# Designing an antibody Fv against a putative XRE-family antidote protein

Target, a putative plasmid maintenance system antidote protein from Acidiphilium: MMNNPPHPGELLREDVIGELGLSVTEAAQRLAMSRAALSRVLNARAAISPDLAIRLEQAGVSTAQAWLGMQANYDLWLARQHQQPPVRRFQENAA

Starting Fv, numbered sequentially along each chain: VH: QVQLQQSGPELVKPGASVKMSCKASGYTFRYNAMGWVKQRTGQGLEWIGEIVTKWGDAYYNEKFKDKATLTADKSSNTAYMQLSSLTSEDSAVYFCARVLPPPYSDMDYWGQGTTVTVSS VL: DIELTQSPASLSASVGETVTITCRASGNINNNLAWYQQKQGKSPQLLVYKASNLADGVPSRFSGSGSGTQYSLKINSLQPEDFGSYYCQHWSGSGPYTFGGGTKLEIK

Predicted starting complex, target first:
Amino acid sequence: MMNNPPHPGELLREDVIGELGLSVTEAAQRLAMSRAALSRVLNARAAISPDLAIRLEQAGVSTAQAWLGMQANYDLWLARQHQQPPVRRFQENAA
Amino acid sequence: QVQLQQSGPELVKPGASVKMSCKASGYTFRYNAMGWVKQRTGQGLEWIGEIVTKWGDAYYNEKFKDKATLTADKSSNTAYMQLSSLTSEDSAVYFCARVLPPPYSDMDYWGQGTTVTVSS
Amino acid sequence: DIELTQSPASLSASVGETVTITCRASGNINNNLAWYQQKQGKSPQLLVYKASNLADGVPSRFSGSGSGTQYSLKINSLQPEDFGSYYCQHWSGSGPYTFGGGTKLEIK
Repeated sequence: MMNNPPHPGELLREDVIGELGLSVTEAAQRLAMSRAALSRVLNARAAISPDLAIRLEQAGVSTAQAWLGMQANYDLWLARQHQQPPVRRFQENAA
Repeated sequence: QVQLQQSGPELVKPGASVKMSCKASGYTFRYNAMGWVKQRTGQGLEWIGEIVTKWGDAYYNEKFKDKATLTADKSSNTAYMQLSSLTSEDSAVYFCARVLPPPYSDMDYWGQGTTVTVSS
Repeated sequence: DIELTQSPASLSASVGETVTITCRASGNINNNLAWYQQKQGKSPQLLVYKASNLADGVPSRFSGSGSGTQYSLKINSLQPEDFGSYYCQHWSGSGPYTFGGGTKLEIK
């Protein structure tokens, strides 16, 4: 697992939309979503949803599973930066 | 130790503009958005908007989109808010706050507030 | 836009009592809700994030709960330092990230 994985929206912004020379407006139109909604994903202010992941796959950009996997890796890494409450083991074996 | 140091109080006349600052330290400025919140005396909190400091893109509450302008300067780790066409309704304390990345997006550290008083 | 309705608007309680403050959303916010405490003349401070997670340094007598459109902040065994104002906030959708109207908690 990466120590500081990028948010997948930043990868979409730089490695897909930027590389293709698309405007955010044109990319949003092709993905059947509002410009505002796409902008938030590209700015890492919203997650790549399952719906968006499927649309990216349909648009020929990687697979839905890959996009959702990247989102999950980022979310997990971010959650690991926070202290969790005490939890009890489901199997209470003595150490 | 995360710190957000806001600029000092402002006494301004109706119709003028004011620009306040929020200087960040103790974290990597470009990793977090900066949120802005208004509080009138004895009133609750109103979300004004946020600026994505990495890219400079701002998102506004529709109520404030013609009132507030959010900017950021990565070289000085400082976020700014300009309020235009001031009226007595704009007299308030204005806070900046660091916004955690999604899925969290809560405001974990707040500045001390900047008091703006618009003279009648 | 999603609106938050916070109740009660004010509440009087004694040290040692348990109080509950509620926050109702006009639509499902999927636990994208935080609670803040603000003492008179001070900046707000984060208490709870993602509906039920305590922020660092927050005493365990505070707890958040709820899902969907209904959320609560519970304060067990009130202490003198707990009196002040409490606000909920959501960040669901594309915004605005609205605050509830607040609850002023006063000593009885």

Nothing here is measured: all structures and effects on binding are computed.

## 1. VH P101L

What does P101L do in CDR-H3? It is predicted to be deleterious. VH P101 rests against L78 on a target helix, whereas the mutant cannot be placed reliably. Proline's rigid ring may hold the loop in a shape that leucine does not.

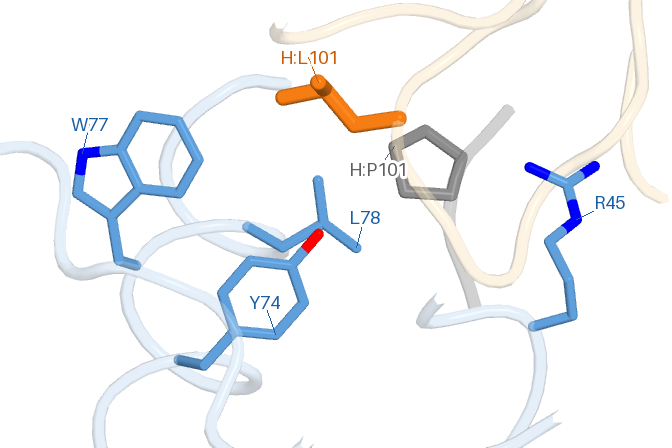
VH P101L near target Y74, W77 and L78, with the old side chain gray, the new orange and target residues blue. Throughout, dashed lines are the polar contacts of just the one model drawn; the text goes by what most predictions agree on, which may be fewer bonds.

## 2. VH R30K

How does R30K fare in CDR-H1? The calculation finds it neutral, and it is not kept. Both side chains are positive, and neither holds a lasting target contact. Elsewhere, VL Y49 settles against target H82, without evident benefit.

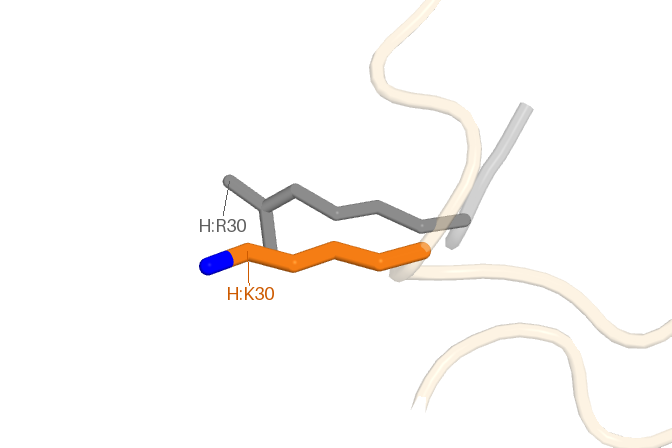
VH R30K, with no target residue close enough to draw.

## 3. VH Y104F

What follows from Y104F in CDR-H3? Predicted binding is reduced. The tyrosine lies against target L78, A79 and H82, but phenylalanine leaves the binding mode uncertain. Only a hydroxyl is removed, and those packing contacts do not explain why it should matter.

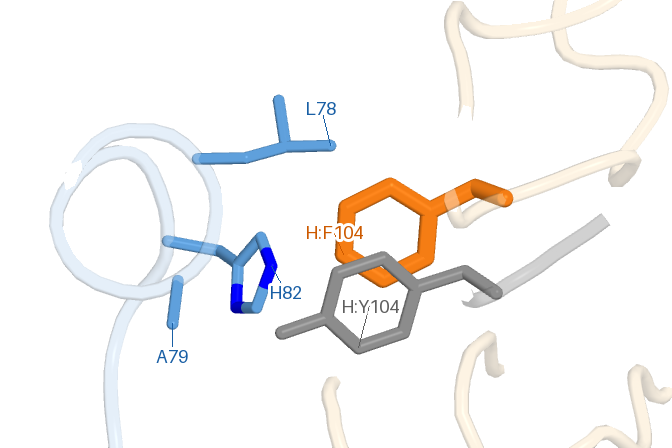
VH Y104F with target L78, A79 and H82.

## 4. VH E50D

What happens with E50D in CDR-H2? The mutant comes out behind in the prediction. VH E50 forms salt bridges with target R40 and R45, while the aspartate version finds no dependable placement. The charge is the same, so the shorter reach is the likely problem.

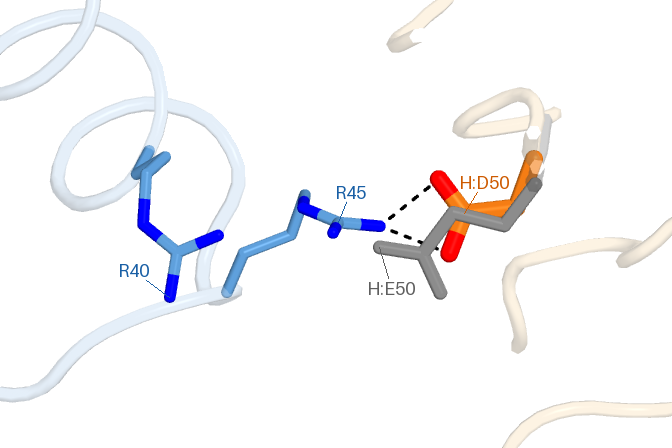
VH E50D with target R40 and R45.

## 5. VH L100I

How does the isomer swap L100I affect CDR-H3? The calculation disfavors it. The leucine only grazes target R45 and H82, yet the mutant's docking becomes uncertain. Isoleucine branches closer to the backbone and might disturb the loop.

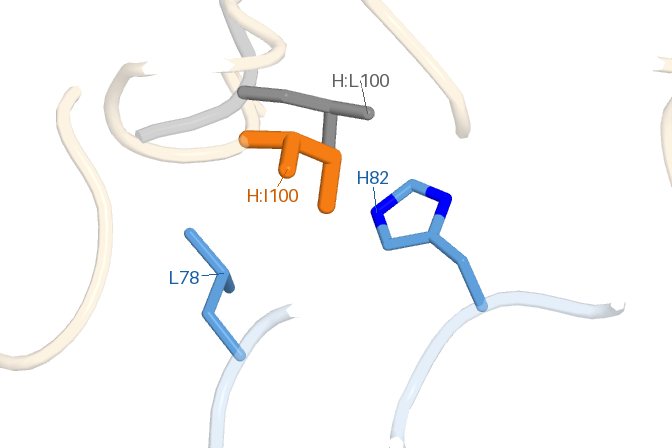
VH L100I with target L78 and H82.

## 6. VH R30K/W55Y

What if R30K is paired with W55Y in CDR-H2? The modelled interface improves, and both substitutions are carried forward. VH W55 leans on target R13, E14 and N43. Tyrosine instead lies against E10 and R13 and hydrogen-bonds to E14, a good match for a charged helix face. VH K30 still has no lasting contact and is neutral alone, so W55Y probably supplies the gain.

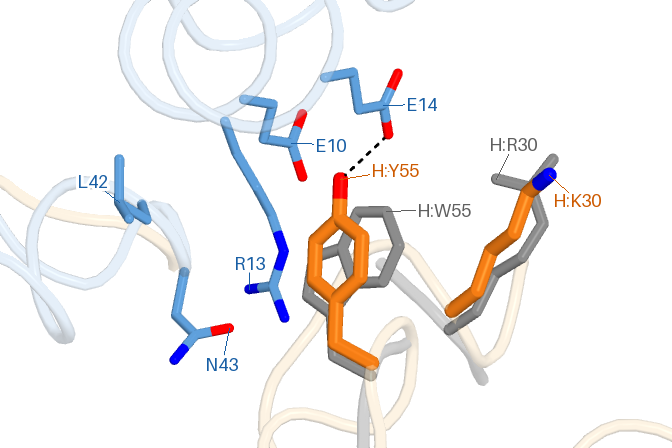
VH R30K/W55Y with target E10, R13, E14 and N43.

## 7. VH S105N

What does S105N bring to CDR-H3? Predicted binding is essentially unchanged, so serine stays. In the best design so far, serine merely brushes target R45, whereas asparagine hydrogen-bonds to it. However, VH A33 loses its packing on R45 and VH Y104 loses target A79, which may cancel the benefit.

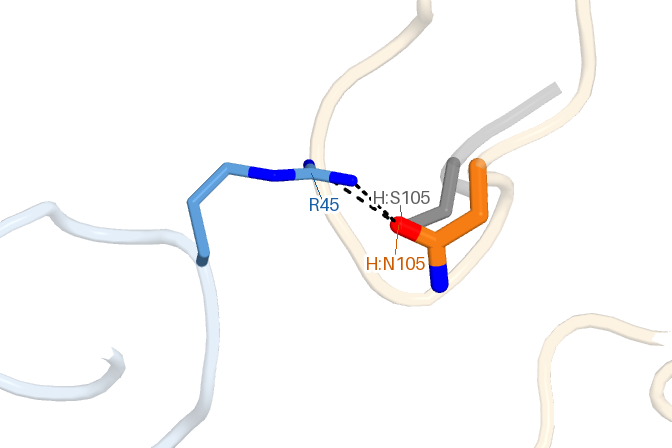
VH S105N with target R45.

## 8. VH Y55H/VL D56V

How do Y55H in CDR-H2 and D56V in CDR-L2 fare together? The pair is predicted to be deleterious. Histidine stays against target E10 and R13 and adds N43, but its hydrogen bond goes to E10 rather than E14. The VL valine gives up a faint contact with target Q83. The shorter ring may not reach E14, though either substitution could be responsible.

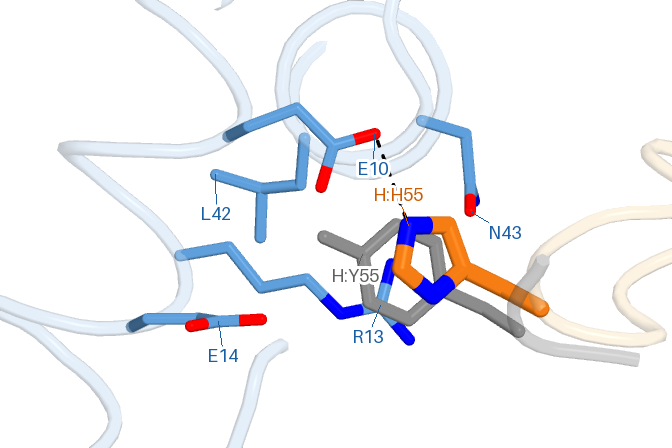
VH Y55H with target E10, R13, E14 and N43.

## 9. VH Y104V/VL Y49Q

What about Y104V in CDR-H3 with Y49Q in the VL framework? The modelled interface deteriorates sharply, and no trustworthy arrangement emerges. Valine probably cannot cover target L78, A79 and H82 as tyrosine does. VL Y49 only skims target H82 and Q83, but its share of the loss is unknown.

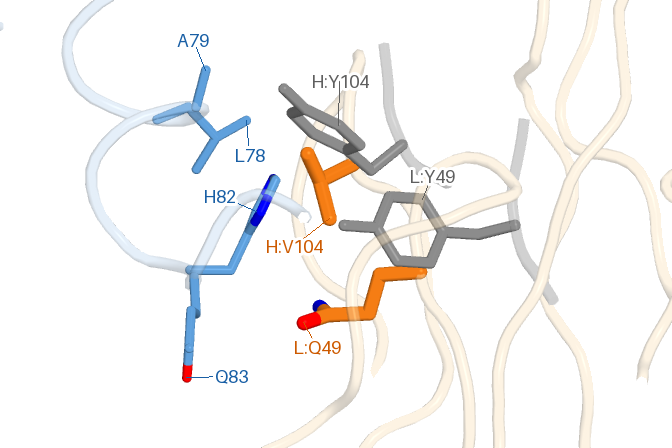
VH Y104V/VL Y49Q with target L78, A79, H82 and Q83.

## 10. VH Y55K/VL Y97F

What results from Y55K in CDR-H2 with Y97F in CDR-L3? The mutant falls far behind in the prediction and has no well-defined position on the target. Lysine could pair with target E10 or E14, but it lacks a ring and brings positive charge near R13. Phenylalanine lacks the hydroxyl that presumably forms VL Y97's hydrogen bond to target R40. Either change could be costly.

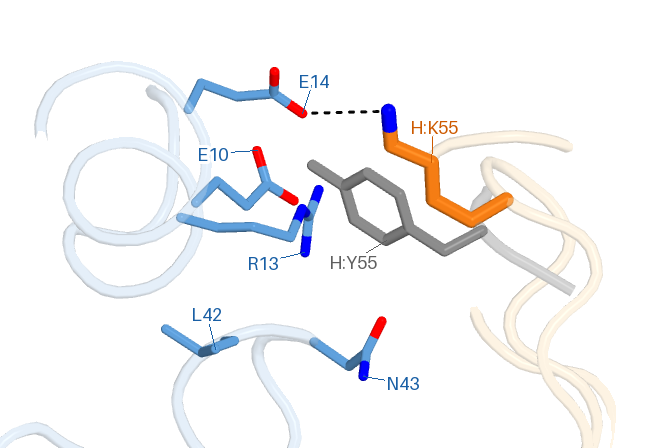
VH Y55K with target E10, R13 and E14.

## 11. VL G93D

What is the effect of G93D in CDR-L3? It is predicted to be beneficial and joins the best design so far. Glycine has a marginal contact with target R40, and aspartate has no persistent one, so contacts do not explain the gain. Negative charge may suit the arginine-rich surface from a distance.

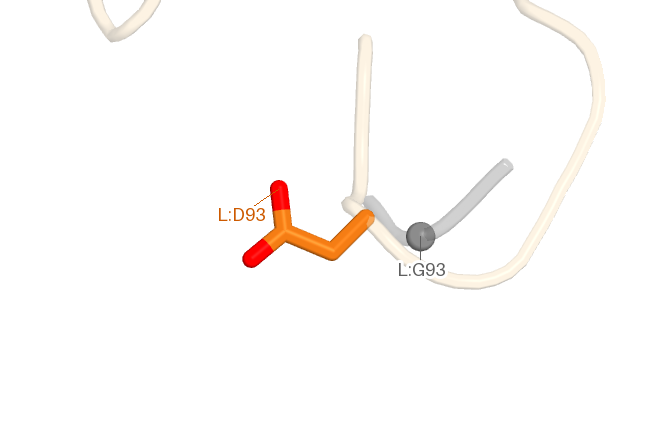
VL G93D, with no target residue near enough to show.

## 12. VH S105N

How does S105N behave with VL D93 in place? The calculation favors it, and it is kept. Asparagine again turns a glancing contact with target R45 into a hydrogen bond, plausibly through its amide oxygen. This time no other contacts are lost, which may account for the different result.

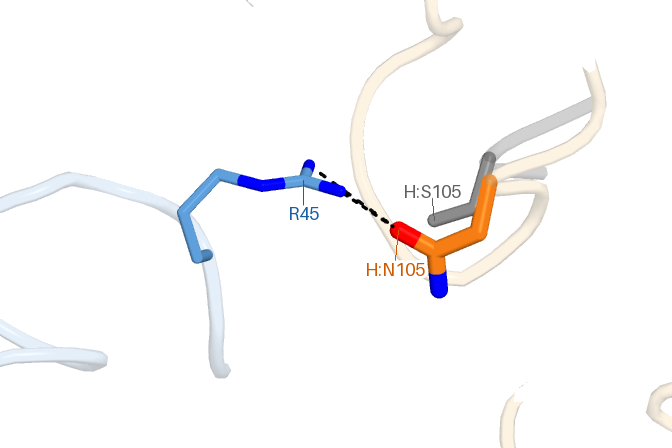
VH S105N beside target R45.

## 13. VH Y59L/VL D56P

What do Y59L in CDR-H2 and D56P in CDR-L2 do? Predicted binding is reduced. VH Y59 hydrogen-bonds to target S39 and N43 and to the backbone of S39 and R40, while packing against R40. Leucine has no polar group and keeps only a trace of the R40 contact. That seems a greater loss than VL D56's light touch on target Q83, although the effects are not separated.

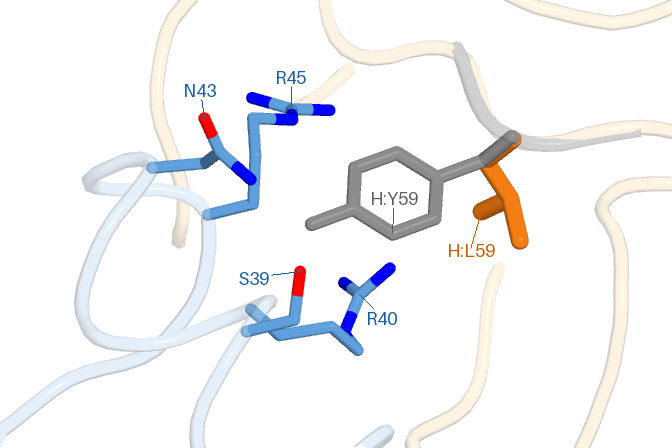
VH Y59L with target S39, R40, N43 and R45.

## 14. VH L100S/VL P96L

What comes of L100S in CDR-H3 with P96L in CDR-L3? The mutant comes out ahead in the prediction and becomes the best design so far. Serine still grazes target R45 but no longer H82, and VL position 96 has no regular target contact before or after. Elsewhere, VL D93 gains a backbone hydrogen bond to target R40. The loops may have adjusted, but neither substitution can be credited alone.

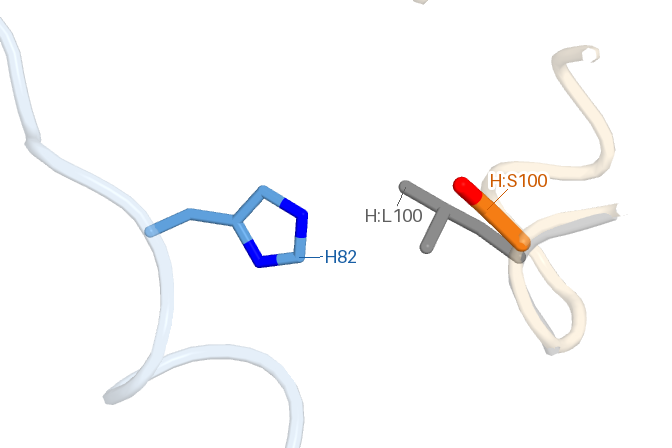
VH L100S with target H82.

## 15. VH D57F

What does D57F change in CDR-H2? It is predicted to be strongly deleterious. The aspartate forms a salt bridge with target R13 and both hydrogen-bonds to and packs against N43. Phenylalanine only skims target S39 and N43, and VH Y55 loses its packing on target E10. This polar site appears to need a compact acid.

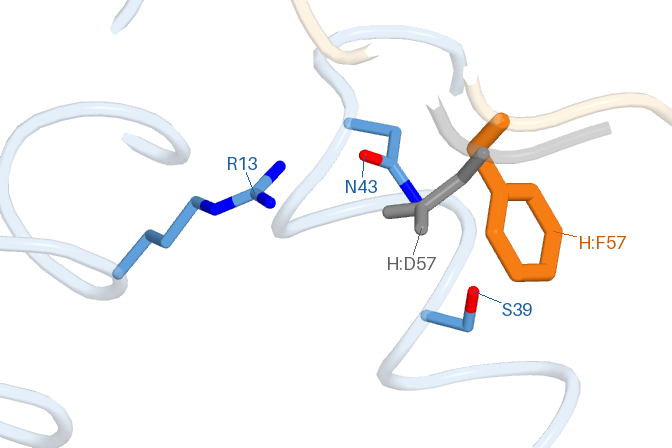
VH D57F with target R13, S39 and N43.

## 16. VH N105Q/VL S94Y

How do N105Q in CDR-H3 and S94Y in CDR-L3 combine? The modelled interface deteriorates. Glutamine loses the hydrogen bond to target R45, perhaps because its amide sits too far out. The VL tyrosine, like serine, scarcely meets target R40. VH K54 gains a salt bridge to target E14, but VH A33 slips off R45 and VH Y59 loses its bond to the target's S39 backbone. Either substitution may contribute.

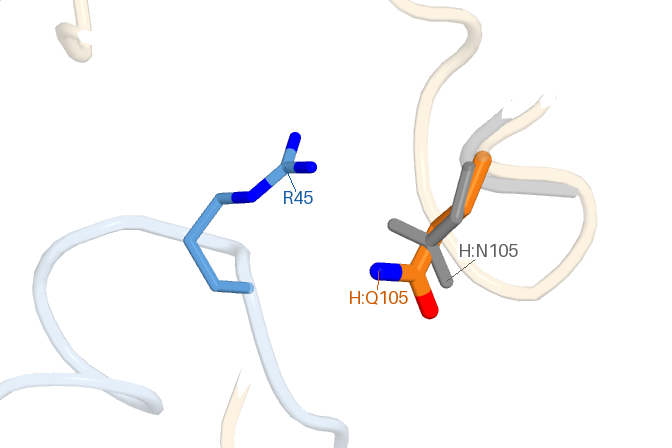
VH N105Q with target R45.

## 17. VH E50Q/V52S

What happens when CDR-H2 takes E50Q/V52S? The calculation strongly disfavors the pair and cannot settle on a binding mode. Glutamine removes the charge behind VH E50's salt bridge to target R45. Serine replaces the nonpolar side chain that nestles against target N43 and R45. Both changes plausibly loosen the hold on R45.

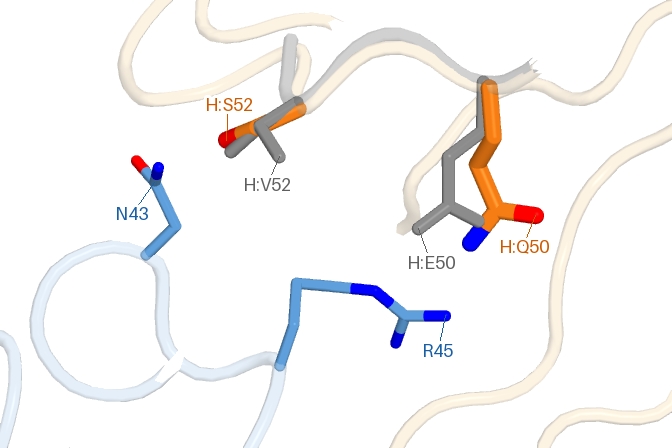
VH E50Q/V52S overlaid on the earlier design's pose, with target N43 and R45.

## What this target wants from a binder

The best design overall is mutant 14, carrying VH R30K/W55Y/L100S/S105N and VL G93D/P96L. Its interface is modelled with confidence, and its predicted binding is greatly improved over the start.

Final sequence: VH: QVQLQQSGPELVKPGASVKMSCKASGYTFKYNAMGWVKQRTGQGLEWIGEIVTKYGDAYYNEKFKDKATLTADKSSNTAYMQLSSLTSEDSAVYFCARVSPPPYNDMDYWGQGTTVTVSS VL: DIELTQSPASLSASVGETVTITCRASGNINNNLAWYQQKQGKSPQLLVYKASNLADGVPSRFSGSGSGTQYSLKINSLQPEDFGSYYCQHWSDSGLYTFGGGTKLEIK

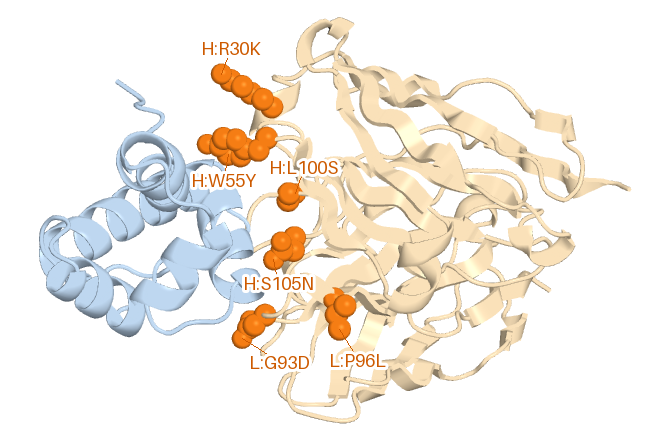
The final complex, with the target pale blue, the binder pale orange and the changed side chains as orange spheres.

Around the target's loop residue R45, the predictions favor a full-length acid at VH E50, compact nonpolar packing from VH A33, V52 and P102, and hydrogen bonds from VH N105 and VL Y97, the latter having shifted from target R40.

Along the helical surface bearing target E10, R13, E14, S39, R40 and N43, they favor complementary charges at VH K54 and D57 and hydrogen-bonding rings at VH Y55 and Y59. At target L78 and H82, they favor VH P101 and Y104, with VL Y49 alongside.

The predictions argue against shortening VH E50, putting a hydrophobic ring in place of VH D57, exchanging the interface tyrosines, or using leucine at VH 101 or isoleucine at VH 100. The evidence for VH Y59, VL Y49 and VL Y97, and against VH V52S and N105Q, is less certain because it comes only from paired substitutions.